# A minibinder for a bacterial MoaD/ThiS family protein, one substitution at a time

The starting design is a 90-residue minibinder that rests two helices and a loop against its target, a bacterial protein of the MoaD/ThiS family.

Target sequence: MAHVSLIGNLRQYTGGITELDVEAATVRQLFTRLSDKFPELGPHLEKGSAVAIDGQIYQDALFQPIGPDSDVHILPQIAGG

Starting binder sequence: GLSVAERARRGLAALRRFIAQFARMTGTELMRIESAGLDGDGRSRIEVKLAREDAPELRRIVENVAREVDPSATAELDPETGIARVYFVD

Co-folded model of the target and the binder:
């Protein structure tokens, strides 16, 4: 399972949960499962939130594979200026 | 293998690139390299200032980045200062 952390203000959309384990093989699957679990988080993931996977940053890469024990950080988007 | 000094140099370069990319993507400076000590105390160390609210999670990011270059690298967080100290060892 991927170990998932939410950075910054994303935590407000999960009721304060900052870390959880999610079974996901790709960024798309991860975002779908996070959106199913936390409906208020989903719209923020749909805007193409960046993720850090094991020390590398990926943006707009929904097909990017996630390893079975990967450390994944979901990054807050730019506040829009 | 690579010497500790070479691994530390590569780790510093990797951290600089990652932190710049992170700042560009998030629009905020949540991580800043404060120092890189390569003196003769037997340990090469890079200090990264982390935003206090996210410091535990950011410490793991910093450690993951360093481990892409050197799997033995560790990052220790000082919770009072928000500084993560990245070490490269023999």
């Amino acid at each position: 399972m991927a170990h998932v952390s939410l950075i910054g203000n994303l935590r407000q959309y999960t009721g304060g949960i900052t870390e959880l384990d999610v079974e996901a093989a790709t960024v798309r699957q991860l975002f779908t499962r996070l959106s199913d679990k936390f409906p208020e988080l989903g719209p923020h993931l749909e805007k193409g939130s960046a993720v850090a996977i094991d020390g590398q940053i990926y943006q707009d890469a929904l097909f990017q594979p996630i390893g079975p024990d990967s450390d994944v950080h979901i990054l807050p988007q730019i506040a829009g200026g | 293998g690579l010497s500790v000094a070479e691994r530390a140099r590569r780790g510093l370069a990797a951290l600089r690139r990652f932190i710049a990319q992170f700042a560009r993507m998030t629009g905020t400076e949540l991580m800043r390299i404060e120092s890189a000590g390569l003196d003769g105390d037997g340990r090469s160390r890079i200090e990264v200032k982390l935003a206090r609210e996210d410091a535990p999670e950011l410490r793991r990011i910093v450690e993951n980045v360093a481990r892409e270059v050197d799997p033995s690298a560790t990052a220790e967080l000082d919770p009072e200062t928000g500084i993560a100290r990245v070490y490269f060892v023999d």

On the binder's first helix, Phe18, Gln21, Phe22 and Met25 gather around Ile57, which sits on a target strand. The second helix lays Glu57, Arg60, Ile61, Asn64 and Val65 across a neighbouring surface that includes the target's His73, Asp71 and Gly55. Just before that helix, the binder's Asp54 reaches from a loop to the target's Gly8 and Arg11.

All the structures here are computer predictions, and every outcome is calculated from the predicted interface rather than measured. Each round compares a variant with the reference, meaning the best design so far.

## Round 1: Asn64Gln

Asn64, on the binder's second helix, lies against the target's Asp54 and hydrogen-bonds to its Asp71. With glutamine here, the model finds binding far less likely. No reliable pose emerges. The amide is the same but sits one carbon farther out, which suggests that reach matters.

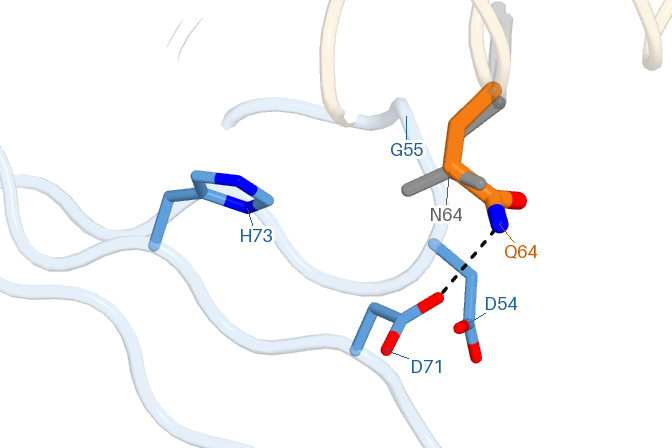
Asn64Gln, with the old side chain in gray, the new one in orange, and target residues Asp54, Gly55, Asp71 and His73 in blue. Throughout, dashed lines are the polar contacts of just the one model drawn; the discussion ignores those that don't recur across predictions.

## Round 2: Thr26Phe

Thr26, on the binder's first helix, only grazes the target from Leu75 to Ile78. The phenylalanine variant is predicted to be much less likely to bind. Its placement is uncertain, but a large ring may need more room than this edge offers.

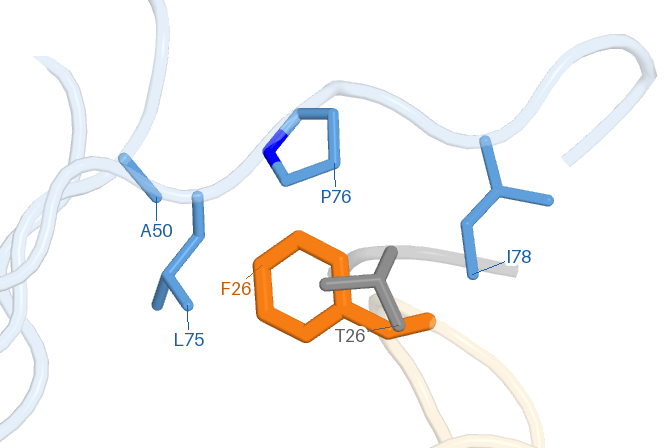
Thr26Phe beside the target's Ala50, Leu75, Pro76 and Ile78.

## Round 3: Phe22Tyr

The binder's Phe22 presses its ring against the target's Ile57 and Leu75. Tyrosine sharply lowers the modelled chance of binding, and the complex has no dependable arrangement. The added hydroxyl plausibly ends up among hydrophobic side chains with no hydrogen-bond partner.

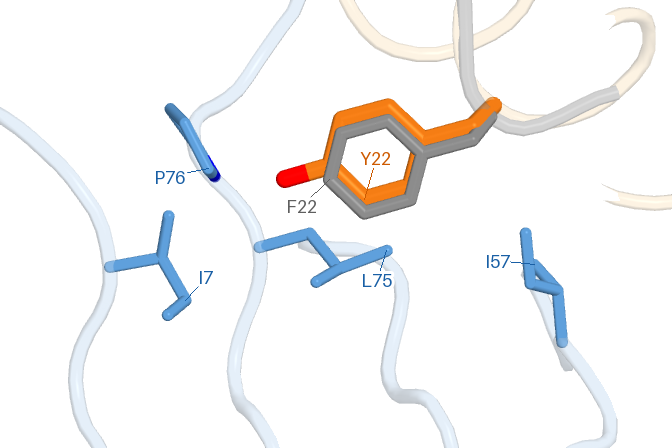
Phe22Tyr with target residues Ile7, Ile57, Leu75 and Pro76.

## Round 4: Gln21Phe

Next door on the first helix, Gln21 also leans on the target's Ile57. By the model, phenylalanine makes the design far less likely to bind. A ring beside isoleucine is reasonable chemistry, and without a trustworthy pose the loss goes unexplained.

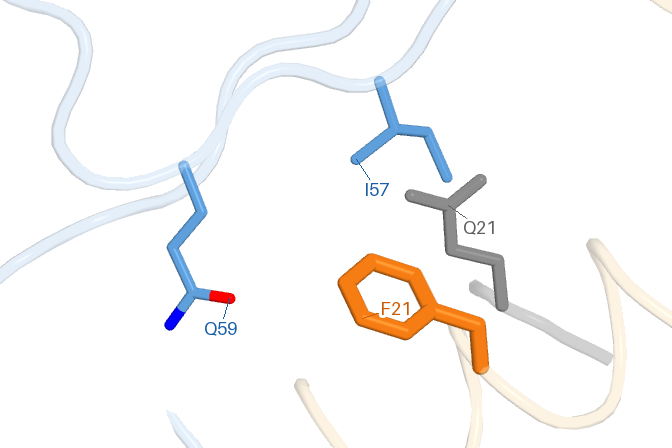
Gln21Phe near the target's Ile57 and Gln59.

## Round 5: Leu30Val

Leu30 sits in a binder loop, just brushing the target's Ile7. Predicted binding becomes much less likely with valine, and the model cannot place the binder with confidence. So faint a contact hardly accounts for this; leucine may help support the binder's own shape.

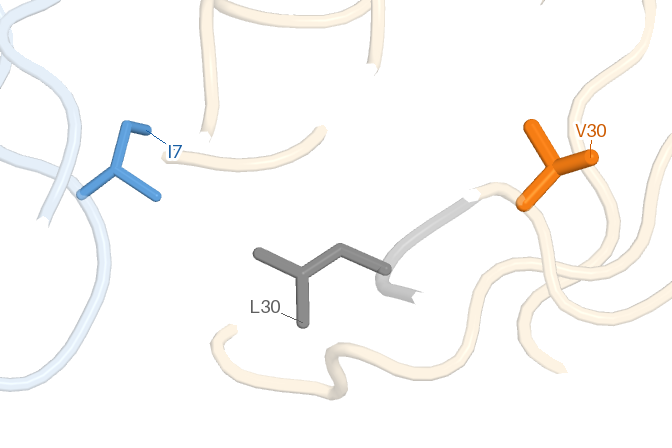
Leu30Val near the target's Ile7, with the variant overlaid on the earlier design's pose.

## Round 6: Gly27Met

Gly27 follows the binder's first helix and makes glancing contact with the target's Ile78. The model rates the methionine variant far less likely to bind and settles on no clear pose. Glycine fits tight spaces and allows unusual backbone angles, and either property could matter in this loop.

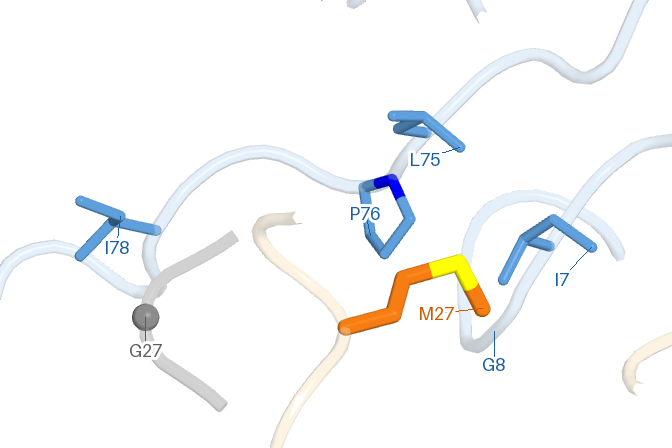
Gly27Met overlaid on the earlier design's pose, with target residues Ile7, Gly8, Leu75, Pro76 and Ile78.

## Round 7: Glu53Gln

The binder's loop residue Glu53 lies at the fringe of the target's Arg11. Neutral glutamine leaves the design less likely to bind in the prediction. Gln53 holds no consistent target contact, although the binder's Leu58 now meets the target's Ile7. Glutamate's charge may have been attracting the arginine even without a close salt bridge.

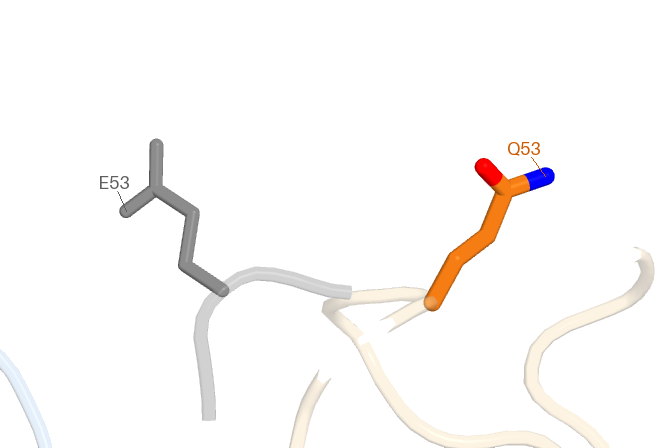
Glu53Gln, with the old binder overlaid on the new pose and no target residue near enough to draw.

## Round 8: Phe18Asn

From the first helix, Phe18 covers the target's Ala52, Gly55 and Ile57. The computed likelihood of binding falls steeply with asparagine, and no convincing complex forms. A small polar amide is probably a poor cover for this largely nonpolar patch. The starting design is still the reference.

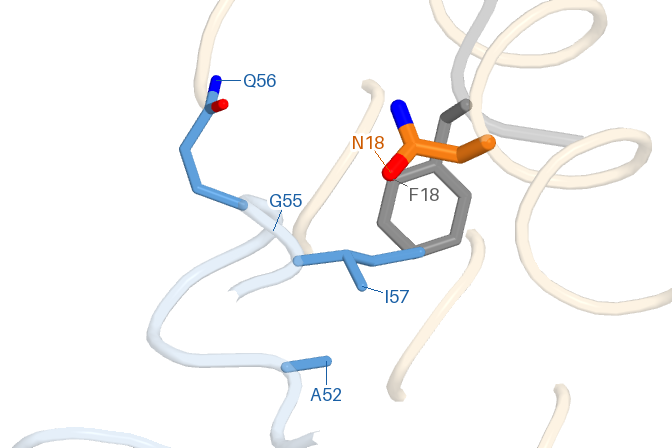
Phe18Asn with the target's Ala52, Gly55, Gln56 and Ile57.

## Round 9: Glu57Ala

The binder's Glu57, on the second helix, contacts the target's Ser5 and Ile7 and makes a backbone hydrogen bond to its His73. It also lies near the target's Glu19, another negative charge. With alanine, the design is more likely to bind, by the model.

Ala57 gives up the side-chain packing but keeps the backbone hydrogen bond. Relief from charge repulsion seems to outweigh the lost contact. This variant becomes the reference.

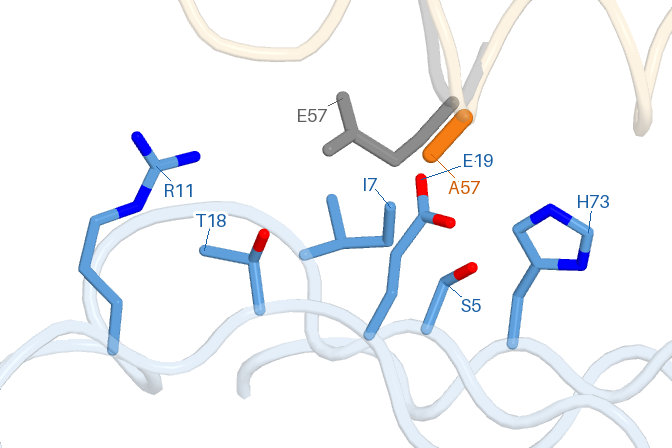
Glu57Ala among target residues Ser5, Ile7, Arg11, Thr18, Glu19 and His73.

## Round 10: Asn64Ala

In the new reference, the binder's Asn64 still touches the target's Asp54 and hydrogen-bonds to its Asp71. Trimming it to alanine makes predicted binding less likely. The Asp54 contact survives, but the hydrogen bond goes, and the binder's Met25 comes away from the target's Ile57. Either loss could contribute.

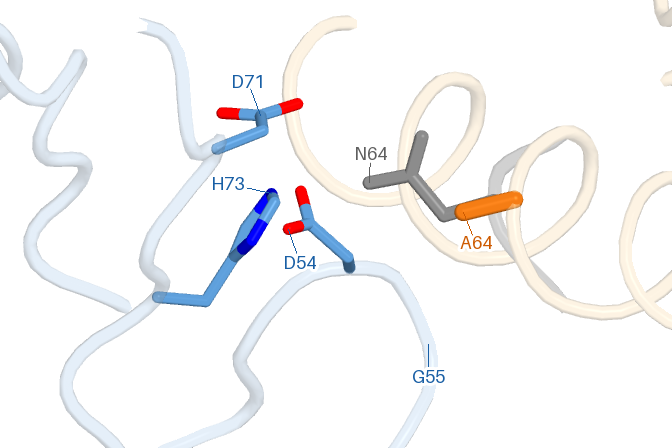
Asn64Ala beside the target's Asp54, Gly55, Asp71 and His73.

## Round 11: Met25Gly

Met25, on the first helix, stretches across the target's Ala50, Ile57 and Gln59. Glycine gives a design that the model considers far less likely to bind and cannot position reliably. Removing the side chain sacrifices hydrophobic contact, and glycine's flexibility may loosen the helix too.

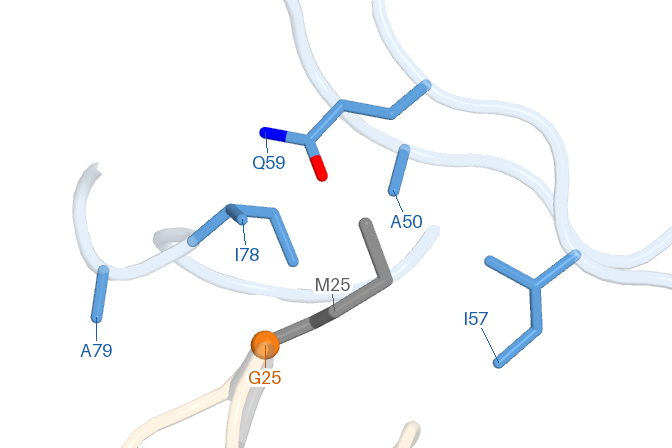
Met25Gly with target residues Ala50, Ile57, Gln59, Ile78 and Ala79.

## Round 12: Asn64Ser

Serine puts a short polar group in place of the binder's Asn64, the partner of the target's Asp54 and Asp71. Binding is less likely, according to the model. Ser64 stays against Asp54 but makes no hydrogen bond to Asp71, while the binder's Met25 loses the target's Ala50. Taken with glutamine and alanine, this suggests the site favors a hydrogen-bond donor at asparagine's particular length.

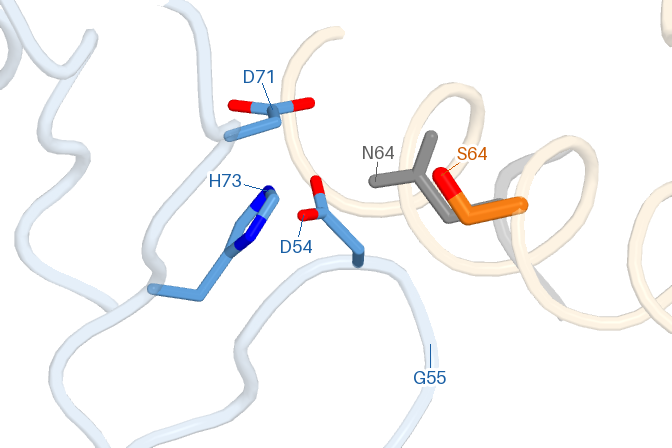
Asn64Ser near the target's Asp54, Gly55, Asp71 and His73.

## Round 13: Asp54Ile

The binder's own Asp54 hydrogen-bonds to the backbone of the target's Gly8 and forms a salt bridge with its Arg11. Isoleucine brings a large drop in the predicted chance of binding and leaves the pose unresolved. A hydrocarbon side chain can make neither interaction, so the loop probably loses an anchor.

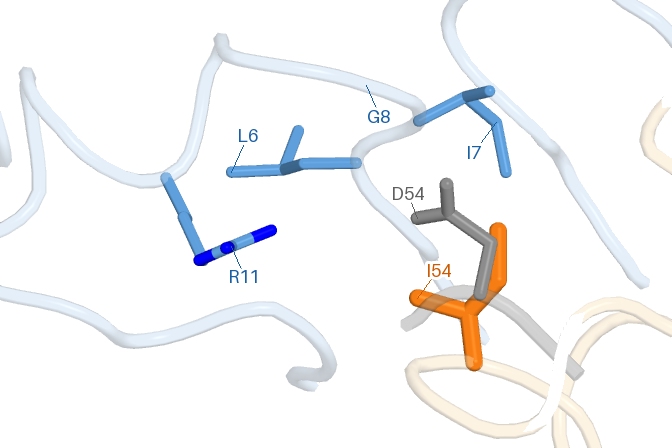
Asp54Ile with the target's Leu6, Ile7, Gly8 and Arg11.

## Round 14: Val65Trp

Val65, on the second helix, rests on Gly55 in a target loop. The tryptophan variant comes out of the model far less likely to bind. For all its size, Trp65 only skims Gly55. The helix runs close to the target's backbone here, and the bulky ring probably cannot fit between them.

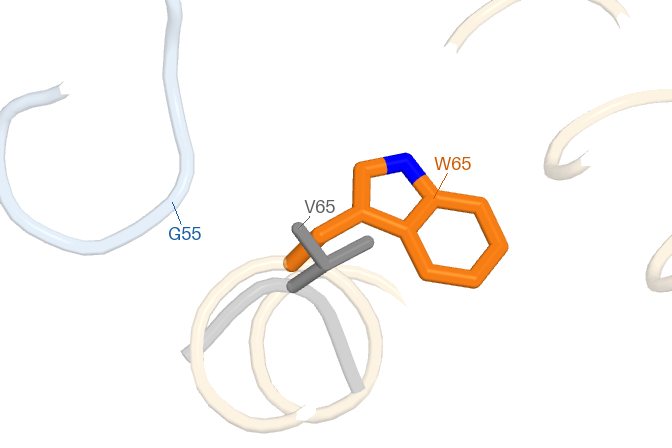
Val65Trp next to the target's Gly55.

## Round 15: Glu68Arg

A turn farther along the second helix, Glu68 has only marginal contact with the target's Asp54 and Gln56. Arginine makes the design more likely to bind in the model's estimate.

Arg68 lies along the target's Gly55 and Gln56 and hydrogen-bonds to the latter. Its length appears to extend the interface, and a positive charge probably suits the neighbourhood of the target's Asp54. Glu68Arg joins Glu57Ala in the reference.

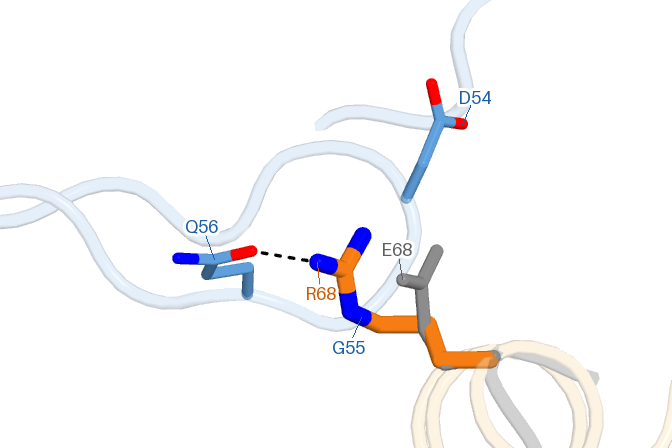
Glu68Arg with target residues Asp54, Gly55 and Gln56.

## Round 16: Ile61Leu

Ile61 sits in the middle of the second helix, against the target's His73. Its isomer leucine raises the predicted likelihood of binding.

Leu61 contacts the same histidine, and the binder's Phe18 stops packing against the target's Gly55, so the contacts offer no clear explanation. Leucine branches farther from the backbone and generally favors helices, which may improve the fit. The substitution is carried forward into the reference.

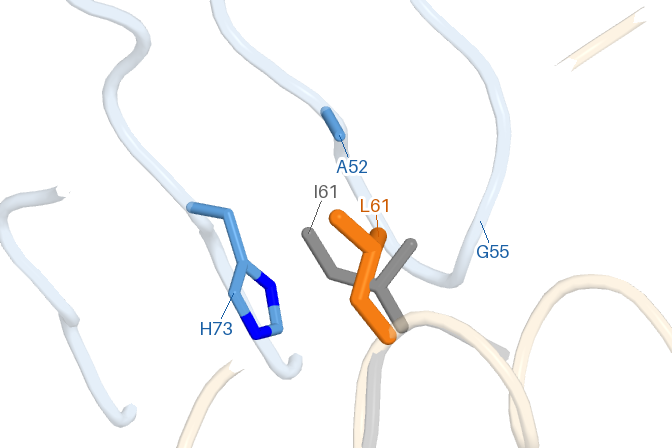
Ile61Leu beside the target's Ala52, Gly55 and His73.

## Round 17: Leu61Gln

The binder's Leu61, resting on the target's His73, now gives way to a polar residue of similar size. The model judges this variant much less likely to bind.

Gln61 nevertheless keeps the His73 contact and adds a hydrogen bond to it. The binder's Phe18 gains packing against the target's Ala52 and Gly55, as does its Asn64 against the target's Asp71, while its Met25 loses the target's Ile57. Stripping water from an amide may cost more than the new contacts repay.

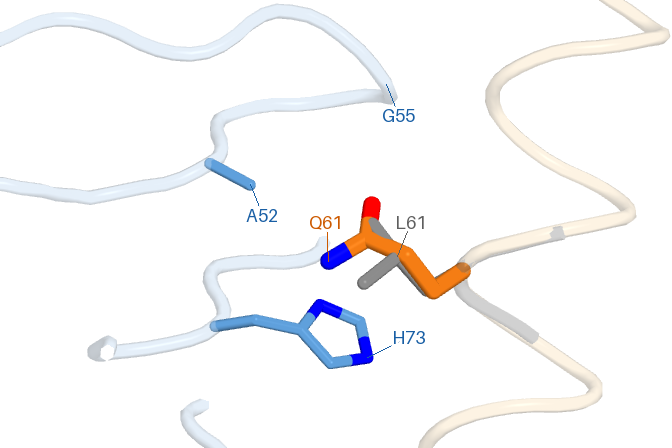
Leu61Gln with the target's Ala52, Gly55 and His73.

## Round 18: Val65Gln

Glutamine replaces the binder's Val65 where it meets the target's Gly55. By the model, the design is about as likely to bind as before. Gln65 touches Gly55 only lightly, so close packing here seems dispensable, and a flexible chain may move aside where tryptophan could not. The reference keeps valine.

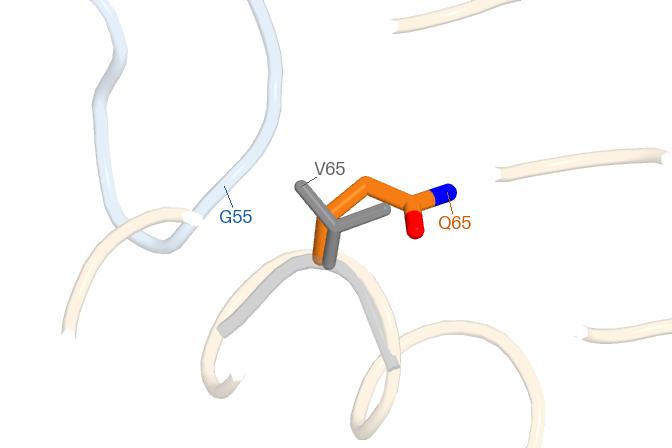
Val65Gln next to the target's Gly55.

## Round 19: Phe18Thr

In the current reference, the binder's Phe18 packs only against the target's Ile57. Threonine leaves the predicted chance of binding essentially unchanged, and phenylalanine stays.

Thr18 scarcely reaches Ile57, so the ring appears unnecessary in this setting. Threonine's methyl group may suit the patch better than asparagine's amide did, but asparagine was tested on the starting design, and the intervening substitutions may have made this position less important.

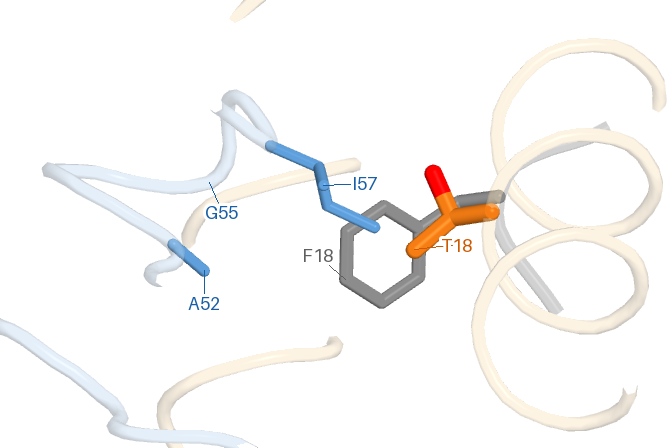
Phe18Thr near target residues Ala52, Gly55 and Ile57.

## The final design: Glu57Ala + Ile61Leu + Glu68Arg

The best-ranked variant in the series is the one from round 16, whose substitutions all lie on the second helix. The model places it confidently and finds it far more likely to bind than the starting design.

Final binder sequence: GLSVAERARRGLAALRRFIAQFARMTGTELMRIESAGLDGDGRSRIEVKLAREDAPALRRLVENVARRVDPSATAELDPETGIARVYFVD

Some unchanged binder residues also sit differently than at the start. Thr26 rests on the target's Pro76, Glu53 makes a backbone hydrogen bond to the target's Arg11, and Arg60 adds a salt bridge to the target's Glu19.

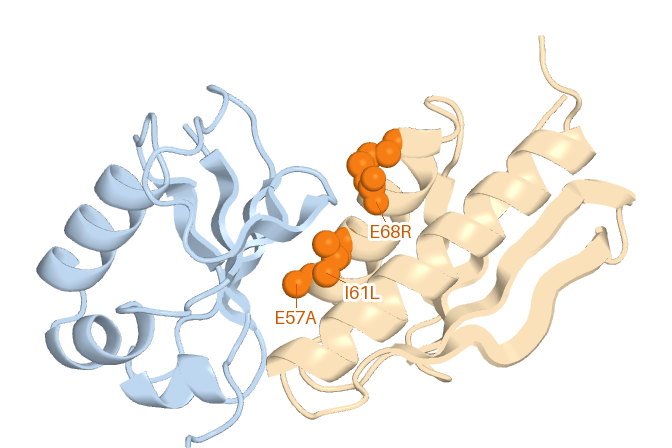
The whole final complex, with the target in pale blue, the binder in pale orange and the side chains that differ from the start as orange spheres.

## What this target wants from a binder

The predictions favor hydrophobic side chains over the target's strands: Phe22 on the target's Leu75, Met25 on its Ile57 and Gln59, and Leu61 on its His73. Added polarity at binder positions 22 and 61 fares poorly, even when it brings a hydrogen bond.

Around that centre, they favor matched charges and polar groups with suitable reach. The target's Arg11 is best served by acidic residues at binder positions 53 and 54. Its Asp71 pairs with the binder's Arg60, which was never varied, and Asn64, which outranks glutamine, serine and alanine. Near the target's Glu19 and Asp54, the model prefers to be rid of glutamate, choosing alanine at binder position 57 and, at 68, an arginine that reaches the target's Gln56.

Binder positions 18 and 65 have some latitude, tolerating threonine and glutamine respectively in the final design, though asparagine at 18 does badly in the starting one. The predictions argue against large aromatic rings at 21, 26 and 65, and for keeping Gly27 and Leu30 in the binder's loop, however little of the target they touch.